# Designing an antibody against a Tetragenococcus PTS EIIA protein

The target was a PTS EIIA type-2 domain-containing protein from Tetragenococcus, possibly just one domain of it. Its site combined helices, strands and loops, with hydrophobic side chains lying among charged and polar ones. All structures and binding effects described here were computed, not measured.

Target sequence: MKHDQLFNIYKEQNFSSKEEILTFLSKESCKYTGISNIEFKNEILKREEQGSIEIAPGVLLPHFESSSFIKSKIFILPIKPEIKEWNEEIQNVHLVIAILLKTDEDSSIKQKITQFTRKLADDDYLDRLMNAETKNNN

Starting antibody Fv: VH: QVQLQQWGAGLLKPSETLSLTCAVYGGSFRKAILSWIRQPPGKGLEWIGEIHLLRIIYYNPSLKSRVTMSVDTSKNQFSLKVSSVTAADTAVYFCARIEAVKQDQLVWGKGTTVTVSS VL: QSVLTQPPSASGTPGQRVSISCSGSSSDDGFEFVWWYQQLPGTAPKLLIFNNNKRPSGVPDRFSGSKSGTSASLAISGLRSEDEADYYCAAQLKSTGGIVFGTGTKVTVL

Here is the predicted structure of the unmutated complex.
């Protein structure tokens, strides 16, 4: 029985604000990882206070580790149309990638996460994620 | 511009613990890969280990039993400890920082010369 | 542990093309991401190539990288006296996720 995937790619979602995106991510995180909605939002805000989550113009990589996760997940959200203002420093957001790491995660899953992060340096790969190619992605 | 400043004791006796610290200035700490590399006199570069996003740590297997790396996020600092040093640990030790995604943003520290007396 | 093998030296005259190989052992399952560094005597290394074949801003286009399977190559076209330095490859091993450096190549401009 196969029921564990690291990646979820969401397309055709209507988001008009940061708040809607955070609410969506918190619900999906709760569903797949068991973290509470309140804890998820607090951790994201805490991460933003520790430095920018923007990795390229309009591409955000919110990420945190928690013992509250029952498993790790990567959520990929193409944003069309883009969010004009995320905060005072970040504008024109068109891709949000959330990395949620379970505390004491298996080394094979950690390796997949770091391999994925390195691929984000490739503009062609980012373009493929924006087009939401969900099958055979990786 | 991102800069690294590194420090620590440069002269050790065998069996002591090497301890080095690297501070990151002018750049994001939380989305970077943080590394330690060493170079023995007249020899090539040896990767000691790195701290990825989310504090995922990889160590060089040949050094893993003696090496500990750590992060102090509040000070934007990361550290290296090498226990039970011998003359074979004599080297210039470099810290390095790269953006996890935009890997063209790589900065090295100036290096710390560590000598383990015989 | 795995080793990235480079020729110990390479040389050329000004204007020539020099290539430096970087090879993993046959026991490796390959490499994912390759970096190339230039190191002048007494200094920290400088990044020339990342992600197999990409140049950072400020690196001349006469430096180029390539990767094929367990093998990578740095080419320096239009060789100049200022290119005389040590050159190192580095890569992430597919099997372990760890990083290894190459053995280093001293480039001499004749």
């Amino acid at each position: 029985m196969k029921h564990d995937q690291l990646f979820n790619i969401y397309k055709e979602q209507n988001f008009s604000s940061k708040e809607e995106i955070l609410t969506f991510l918190s619900k999906e995180s709760c569903k797949y990882t068991g973290i509470s909605n309140i804890e998820f939002k607090n951790e994201i805000l805490k991460r933003e206070e520790q430095g920018s989550i923007e990795i390229a113009p309009g591409v955000l990589l919110p990420h945190f580790e928690s013992s509250s996760f029952i498993k790790s997940k990567i959520f990929i959200l193409p944003i069309k149309p883009e969010i004009k203002e995320w905060n005072e420093e970040i504008q024109n957001v068109h891709l949000v990638i959330a990395i949620l790491l379970k505390t004491d995660e298996d080394s094979s899953i950690k390796q997949k996460i770091t391999q994925f992060t390195r691929k984000l340096a490739d503009d062609d790969y980012l373009d493929r994620l924006m087009n939401a190619e969900t099958k055979n992605n990786n | 511009q991102v800069q690294l400043q590194q420090w620590g004791a440069g002269l050790l006796k065998p069996s002591e613990t090497l301890s080095l610290t690297c501070a990151v200035y002018g750049g994001s700490f939380r989305k970077a890969i943080l590394s330690w590399i060493r170079q023995p006199p007249g020899k090539g570069l040896e990767w000691i280990g790195e701290i990825h996003l989310l504090r995922i740590i990889y160590y060089n297997p040949s050094l893993k039993s003696r090496v500990t790396m750590s992060v102090d996020t509040s000070k934007n600092q990361f550290s290296l400890k090498v226990s039970s040093v011998t003359a074979a640990d004599t080297a210039v030790y470099f810290c390095a920082r790269i953006e996890a995604v935009k890997q063209d943003q790589l900065v090295w520290g100036k290096g710390t010369t560590v000598t383990v007396s015989s | 542990q795995s080793v990235l093998t480079q020729p110990p030296s390479a040389s050329g005259t000004p204007g020539q093309r020099v290539s430096i190989s970087c090879s993993g052992s046959s026991s490796d399952d390959g490499f994912e991401f390759v970096w190339w560094y230039q190191q002048l005597p007494g200094t920290a290394p400088k990044l020339l190539i990342f992600n197999n074949n990409k140049r950072p801003s400020g690196v001349p286009d006469r430096f180029s990288g390539s990767k094929s399977g367990t093998s990578a190559s740095l080419a320096i076209s239009g060789l100049r006296s200022e290119d005389e330095a040590d050159y190192y490859c580095a890569a992430q091993l597919k099997s372990t996720g760890g990083i290894v450096f190459g053995t280093g190549t001293k480039v001499t401009v004749l």

Binder residues are marked HC (heavy chain) or LC (light chain), and unmarked residues belong to the target. Numbering is sequential along each chain.

## Candidate 1

The replacement was LC glycine 97 to valine, in CDR-L3, where glycine had only grazed Gln111. The candidate ranked higher than the start and became the best design so far. Valine packed against Gln111 and Thr114, and its backbone hydrogen-bonded to Arg118. Its branched side chain probably filled space that glycine had left empty.

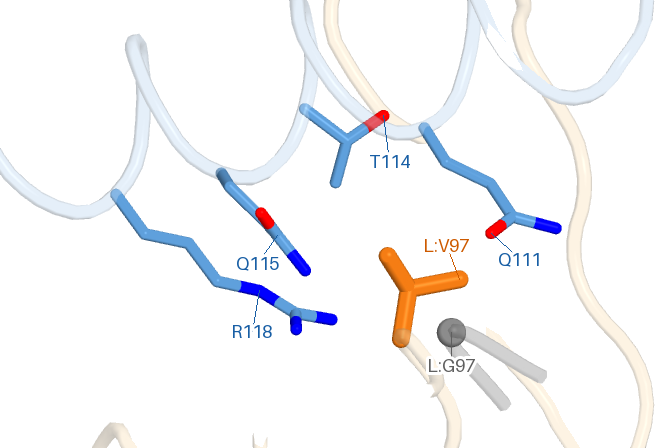
LC glycine 97 to valine near Gln111, Thr114 and Arg118, with the old residue gray, the new orange and the target blue. Each close-up shows one of several predicted models, with close polar atoms joined by dashes; some don't hold up in repeat predictions, and the text doesn't count them.

## Candidate 2

HC histidine 52 to tyrosine, HC glutamine 103 to methionine and LC isoleucine 99 to threonine came together. The original residues touched Thr114, Ala121 and, faintly, Arg118, respectively. The predicted effect was strongly negative, and the set was discarded. The complex could not be modelled reliably, so contacts offered no explanation.

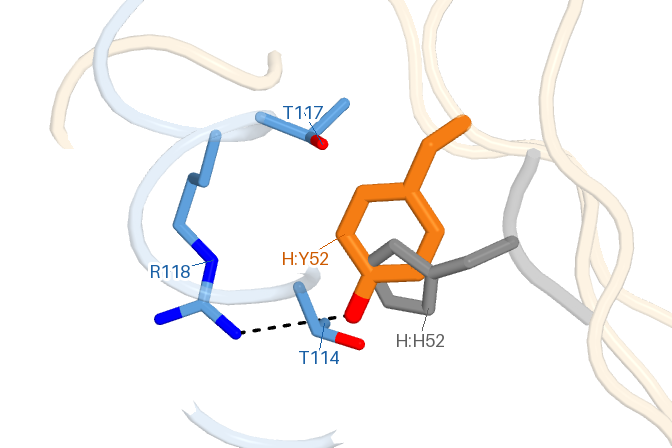
HC histidine 52 to tyrosine, with Thr114, Thr117 and Arg118.

## Candidate 3

In CDR-H2, HC isoleucine 56 to leucine altered a residue resting against Leu101 and Lys110. The ranking hardly moved, and isoleucine stayed. Leucine kept both contacts, suggesting that this patch accepted either branching pattern.

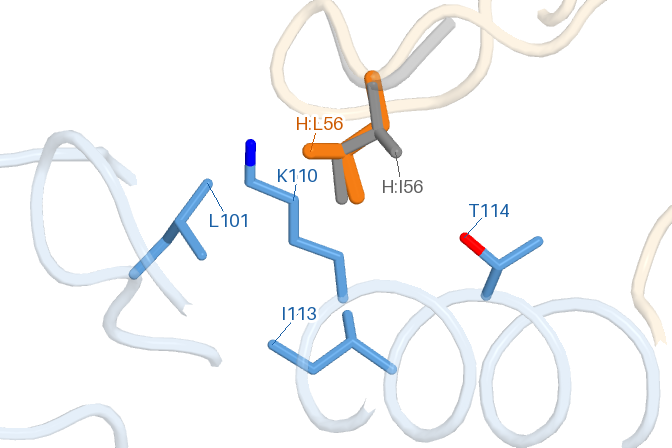
HC isoleucine 56 to leucine, with Leu101 and Lys110.

## Candidate 4

This candidate combined HC tyrosine 58 to leucine, HC glutamine 103 to isoleucine and LC phenylalanine 33 to glutamine. Tyrosine had hydrogen-bonded to Thr114 and the Lys110 backbone, glutamine had touched Ala121, and phenylalanine had lain against Arg118 and Lys119.

It was a poorer predicted binder and was dropped. Leucine still touched Thr114 but lacked the hydrogen bonds, while the other two barely reached their partners. The losses may have added up.

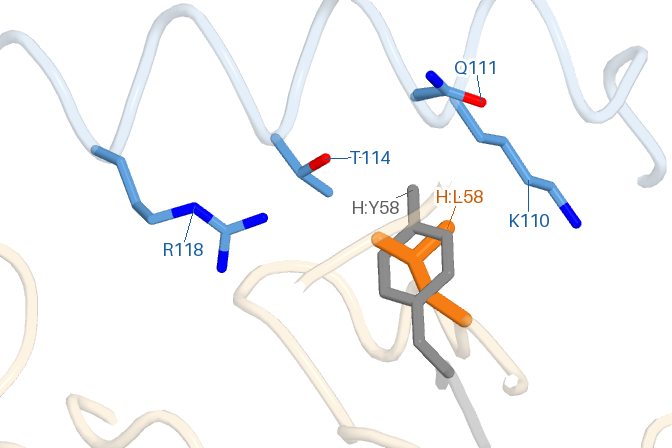
HC tyrosine 58 to leucine, with Lys110, Gln111 and Thr114.

## Candidate 5

HC leucine 53 to glycine changed a CDR-H2 residue that leaned on Thr117. The design ranked lower, so leucine remained. Glycine only brushed Ile55, and the antibody sat differently on the target. Leucine's bulk, or its less flexible backbone, may have helped position the loop.

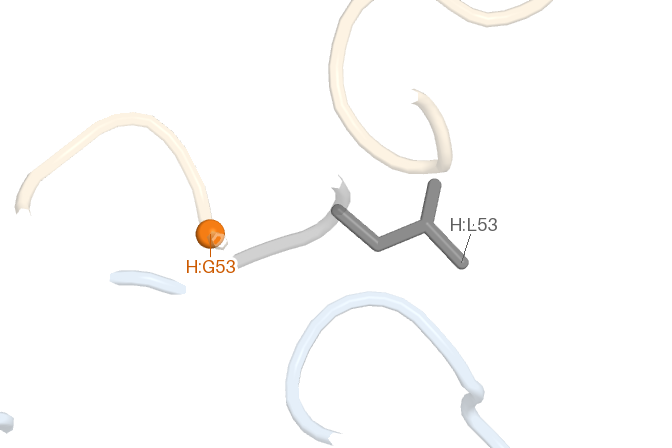
HC leucine 53 to glycine, with the old binder overlaid on the new pose.

## Candidate 6

HC arginine 30 to asparagine, in CDR-H1, accompanied LC glutamate 32 to arginine, in CDR-L1. The old arginine had packed against and hydrogen-bonded to Gln50, while glutamate had scarcely met Lys119.

The predicted effect was positive, and both were carried forward. HC Asn30 lay against Arg47 and made hydrogen bonds involving backbone atoms with Arg47, Gln50 and His63. LC Arg32 hydrogen-bonded to Gln115 and touched Lys119. Removing a positive charge near Arg47 plausibly eased repulsion, though neither replacement was tested alone.

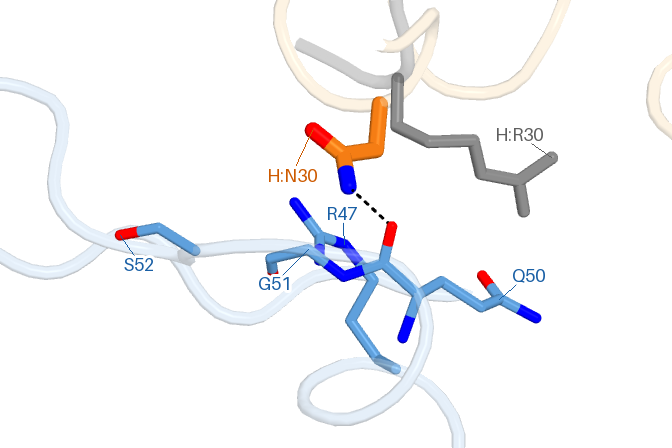
HC arginine 30 to asparagine, with Arg47 and Gln50.

## Candidate 7

HC asparagine 30 to leucine was paired with LC phenylalanine 33 to leucine. Asparagine had engaged Arg47, Gln50 and His63, and phenylalanine Arg118 and Ala121. Predicted binding was about unchanged, and neither was kept. HC Leu30 still reached all three partners and LC Leu33 still met Arg118, which perhaps sufficed.

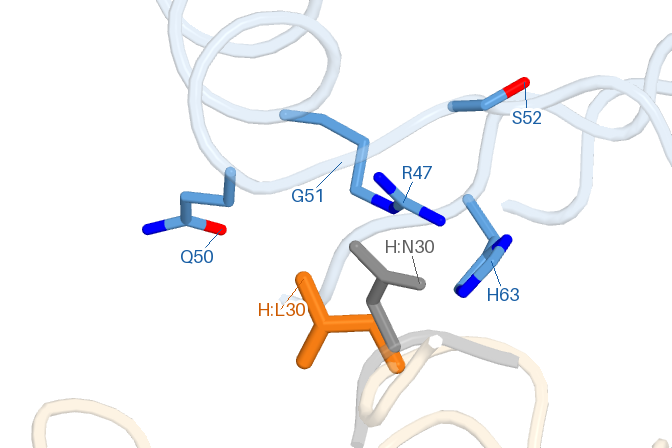
HC asparagine 30 to leucine, with Arg47, Gln50 and His63.

## Candidate 8

LC isoleucine 99 to glutamate affected a CDR-L3 residue in marginal contact with Arg118. It ranked about level with the best design so far and was set aside. Despite its complementary charge, glutamate formed no lasting contact with Arg118 or any other target residue.

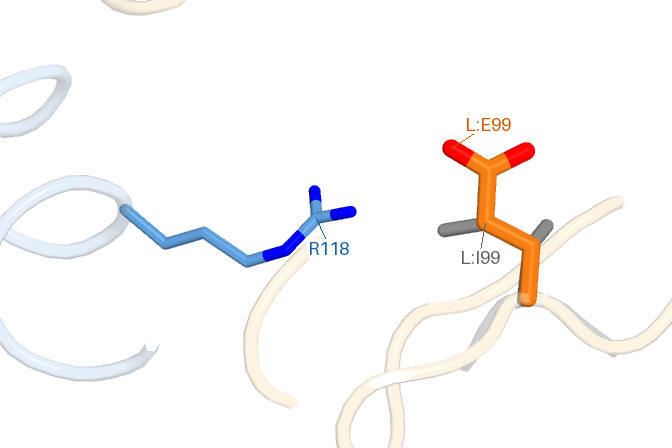
LC isoleucine 99 to glutamate, with Arg118.

## Candidate 9

The replacements were HC phenylalanine 29 to leucine, HC isoleucine 98 to arginine and LC lysine 94 to valine. Lysine had skimmed Gln115, and the others had no persistent target partner. The predicted effect was neutral, and none was retained. The new residues gained no contacts, probably because they lay outside the main interface.

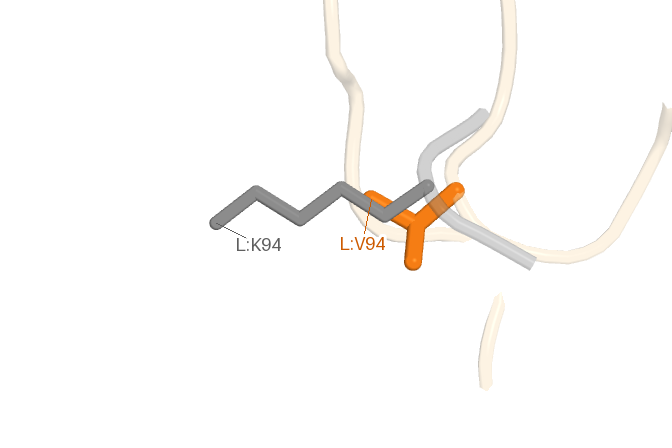
LC lysine 94 to valine, with no target residue near enough to show.

## Candidate 10

Here LC lysine 94 to valine was made alone, at the CDR-L3 position bordering Gln115. It was neither a better nor a poorer predicted binder, and lysine stayed. Valine made no stable contact, suggesting that this side chain mattered little.

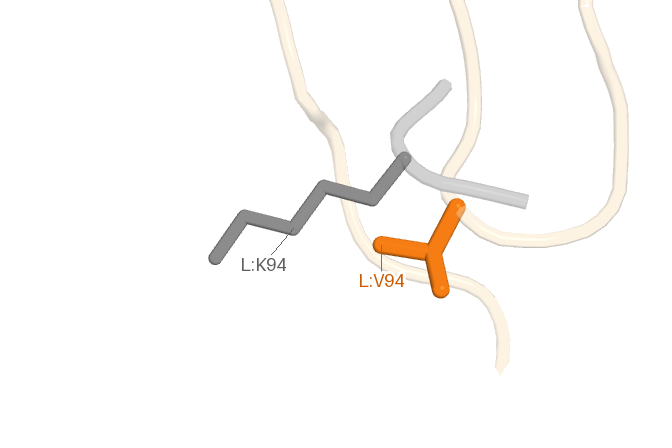
LC lysine 94 to valine, with the old binder overlaid on the new pose.

## Candidate 11

HC asparagine 30 to glutamate came with HC histidine 52 to glutamate. Asparagine had contacted Arg47, Gln50 and His63, while histidine had touched Thr114 and hydrogen-bonded to Arg118. The ranking held roughly steady, and the pair was not adopted. HC Glu52 formed a salt bridge with Arg118, but HC Glu30 lost Arg47, and LC Lys54 lost its salt bridge with Asp123. Gains and losses may have cancelled.

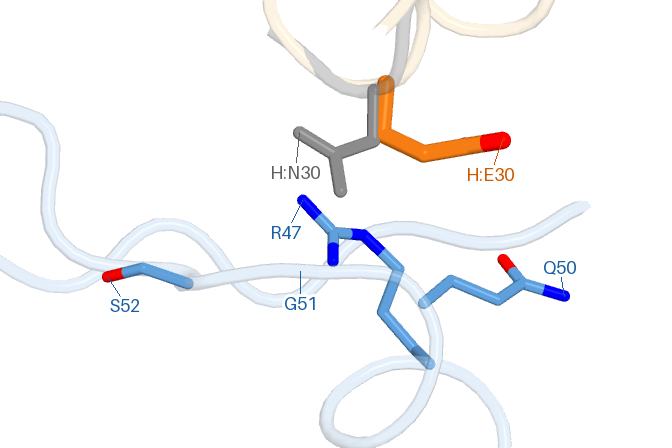
HC asparagine 30 to glutamate, with Arg47 and Gln50.

## Candidate 12

HC histidine 52 to glycine and HC tyrosine 58 to asparagine both altered CDR-H2. Histidine had met Thr114 and Arg118, and tyrosine Lys110, Gln111 and Thr114. Predicted binding remained similar, so the best design so far stood. Glycine made no stable contact, but asparagine kept a hydrogen bond to Thr114. That bond, absent with leucine in candidate 4, may have mattered more than the ring.

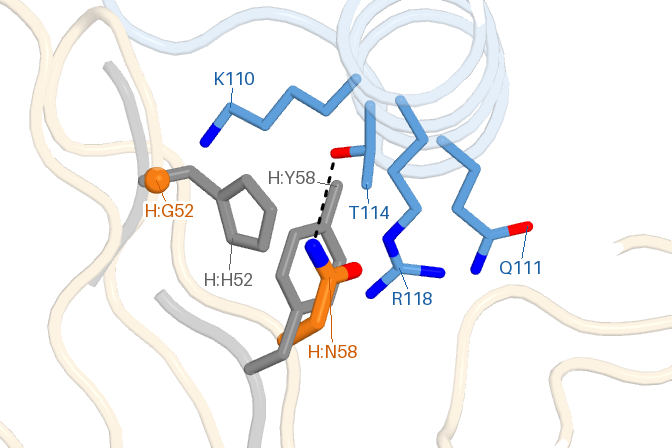
HC tyrosine 58 to asparagine and HC histidine 52 to glycine, with Lys110, Thr114 and Arg118.

## Candidate 13

HC lysine 31 to asparagine, HC histidine 52 to glycine and HC alanine 100 to isoleucine spanned the three heavy-chain CDRs. Lysine had hydrogen-bonded to the Glu54 backbone, histidine had contacted Thr114 and Arg118, and alanine had lightly touched Thr117 and Ala121.

This was a better predicted binder, and all three were kept. HC Asn31 hydrogen-bonded to Arg47 and the Ser52 backbone, and both it and HC Ile100 packed against Ile55. Glycine again lacked a partner. The new hydrogen bonds and fuller cover of hydrophobic Ile55 probably helped, although no single replacement could be credited.

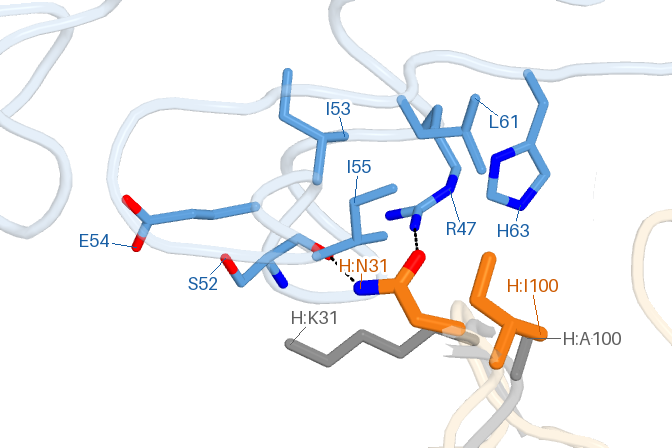
HC lysine 31 to asparagine and HC alanine 100 to isoleucine, with Arg47, Ser52 and Ile55.

## Candidate 14

In CDR-L3, LC glutamine 92 to tryptophan joined LC glycine 98 to serine. Glutamine had rested on Arg118, while glycine had no regular partner. The predicted effect was negligible, and neither was kept. Tryptophan touched Gln115 and Arg118, and serine added no contact. LC Arg32 and LC Thr96 lost hydrogen bonds to Gln115, possibly offsetting the extra packing.

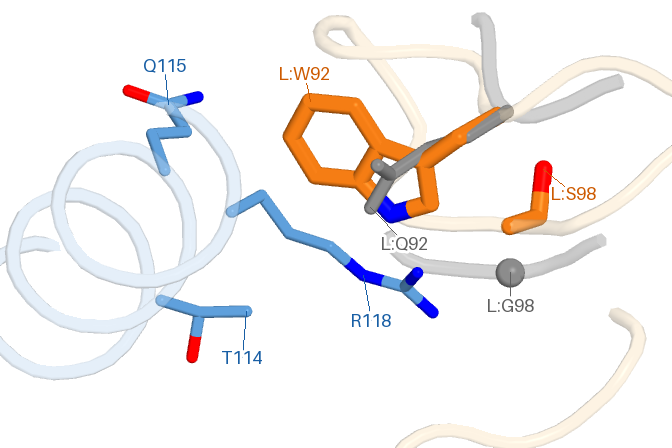
LC glutamine 92 to tryptophan and LC glycine 98 to serine, with Gln115 and Arg118.

## What the target wanted

Candidate 13 was the overall best, incorporating the replacements of candidates 1 and 6. It ranked far higher than the start, with a confidently predicted interface.

Final design: VH: QVQLQQWGAGLLKPSETLSLTCAVYGGSFNNAILSWIRQPPGKGLEWIGEIGLLRIIYYNPSLKSRVTMSVDTSKNQFSLKVSSVTAADTAVYFCARIEIVKQDQLVWGKGTTVTVSS VL: QSVLTQPPSASGTPGQRVSISCSGSSSDDGFRFVWWYQQLPGTAPKLLIFNNNKRPSGVPDRFSGSKSGTSASLAISGLRSEDEADYYCAAQLKSTVGIVFGTGTKVTVL

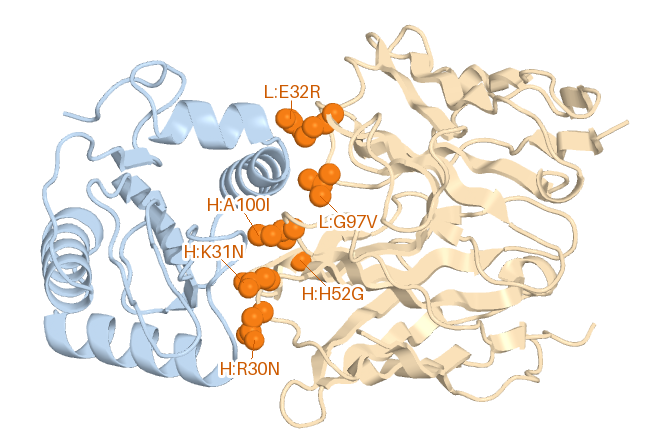
The final complex, with the target pale blue, the binder pale orange and the changed side chains as orange spheres.

The predictions favored hydrophobic side chains over the target's nonpolar surface. HC Leu53, HC Leu54 and HC Ile56 covered the patch around His63, Phe64, Ile99 and Leu101, while HC Ile100 and HC Val101 covered Ile55. LC Val97, against Thr114, was the only replacement to help when tested alone.

Around that packing, they favored neutral hydrogen-bonding residues at HC 30 and HC 31 near Arg47, and a hydrogen-bond partner for Thr114 at HC 58. LC Arg32 reached Gln115, and LC Phe33 lay on Arg118. Salt bridges joined HC Glu50 to Arg118 and LC Lys54 to Asp123, though neither position was varied.

The predictions argued against glycine at HC 53. More tentatively, since the evidence came from combined replacements, they disfavored positive charge near Arg47, tyrosine at HC 52, and giving up the contacts of HC 58, HC 103 and LC 33 together. Extra acidic residues around Arg118 brought no predicted gain.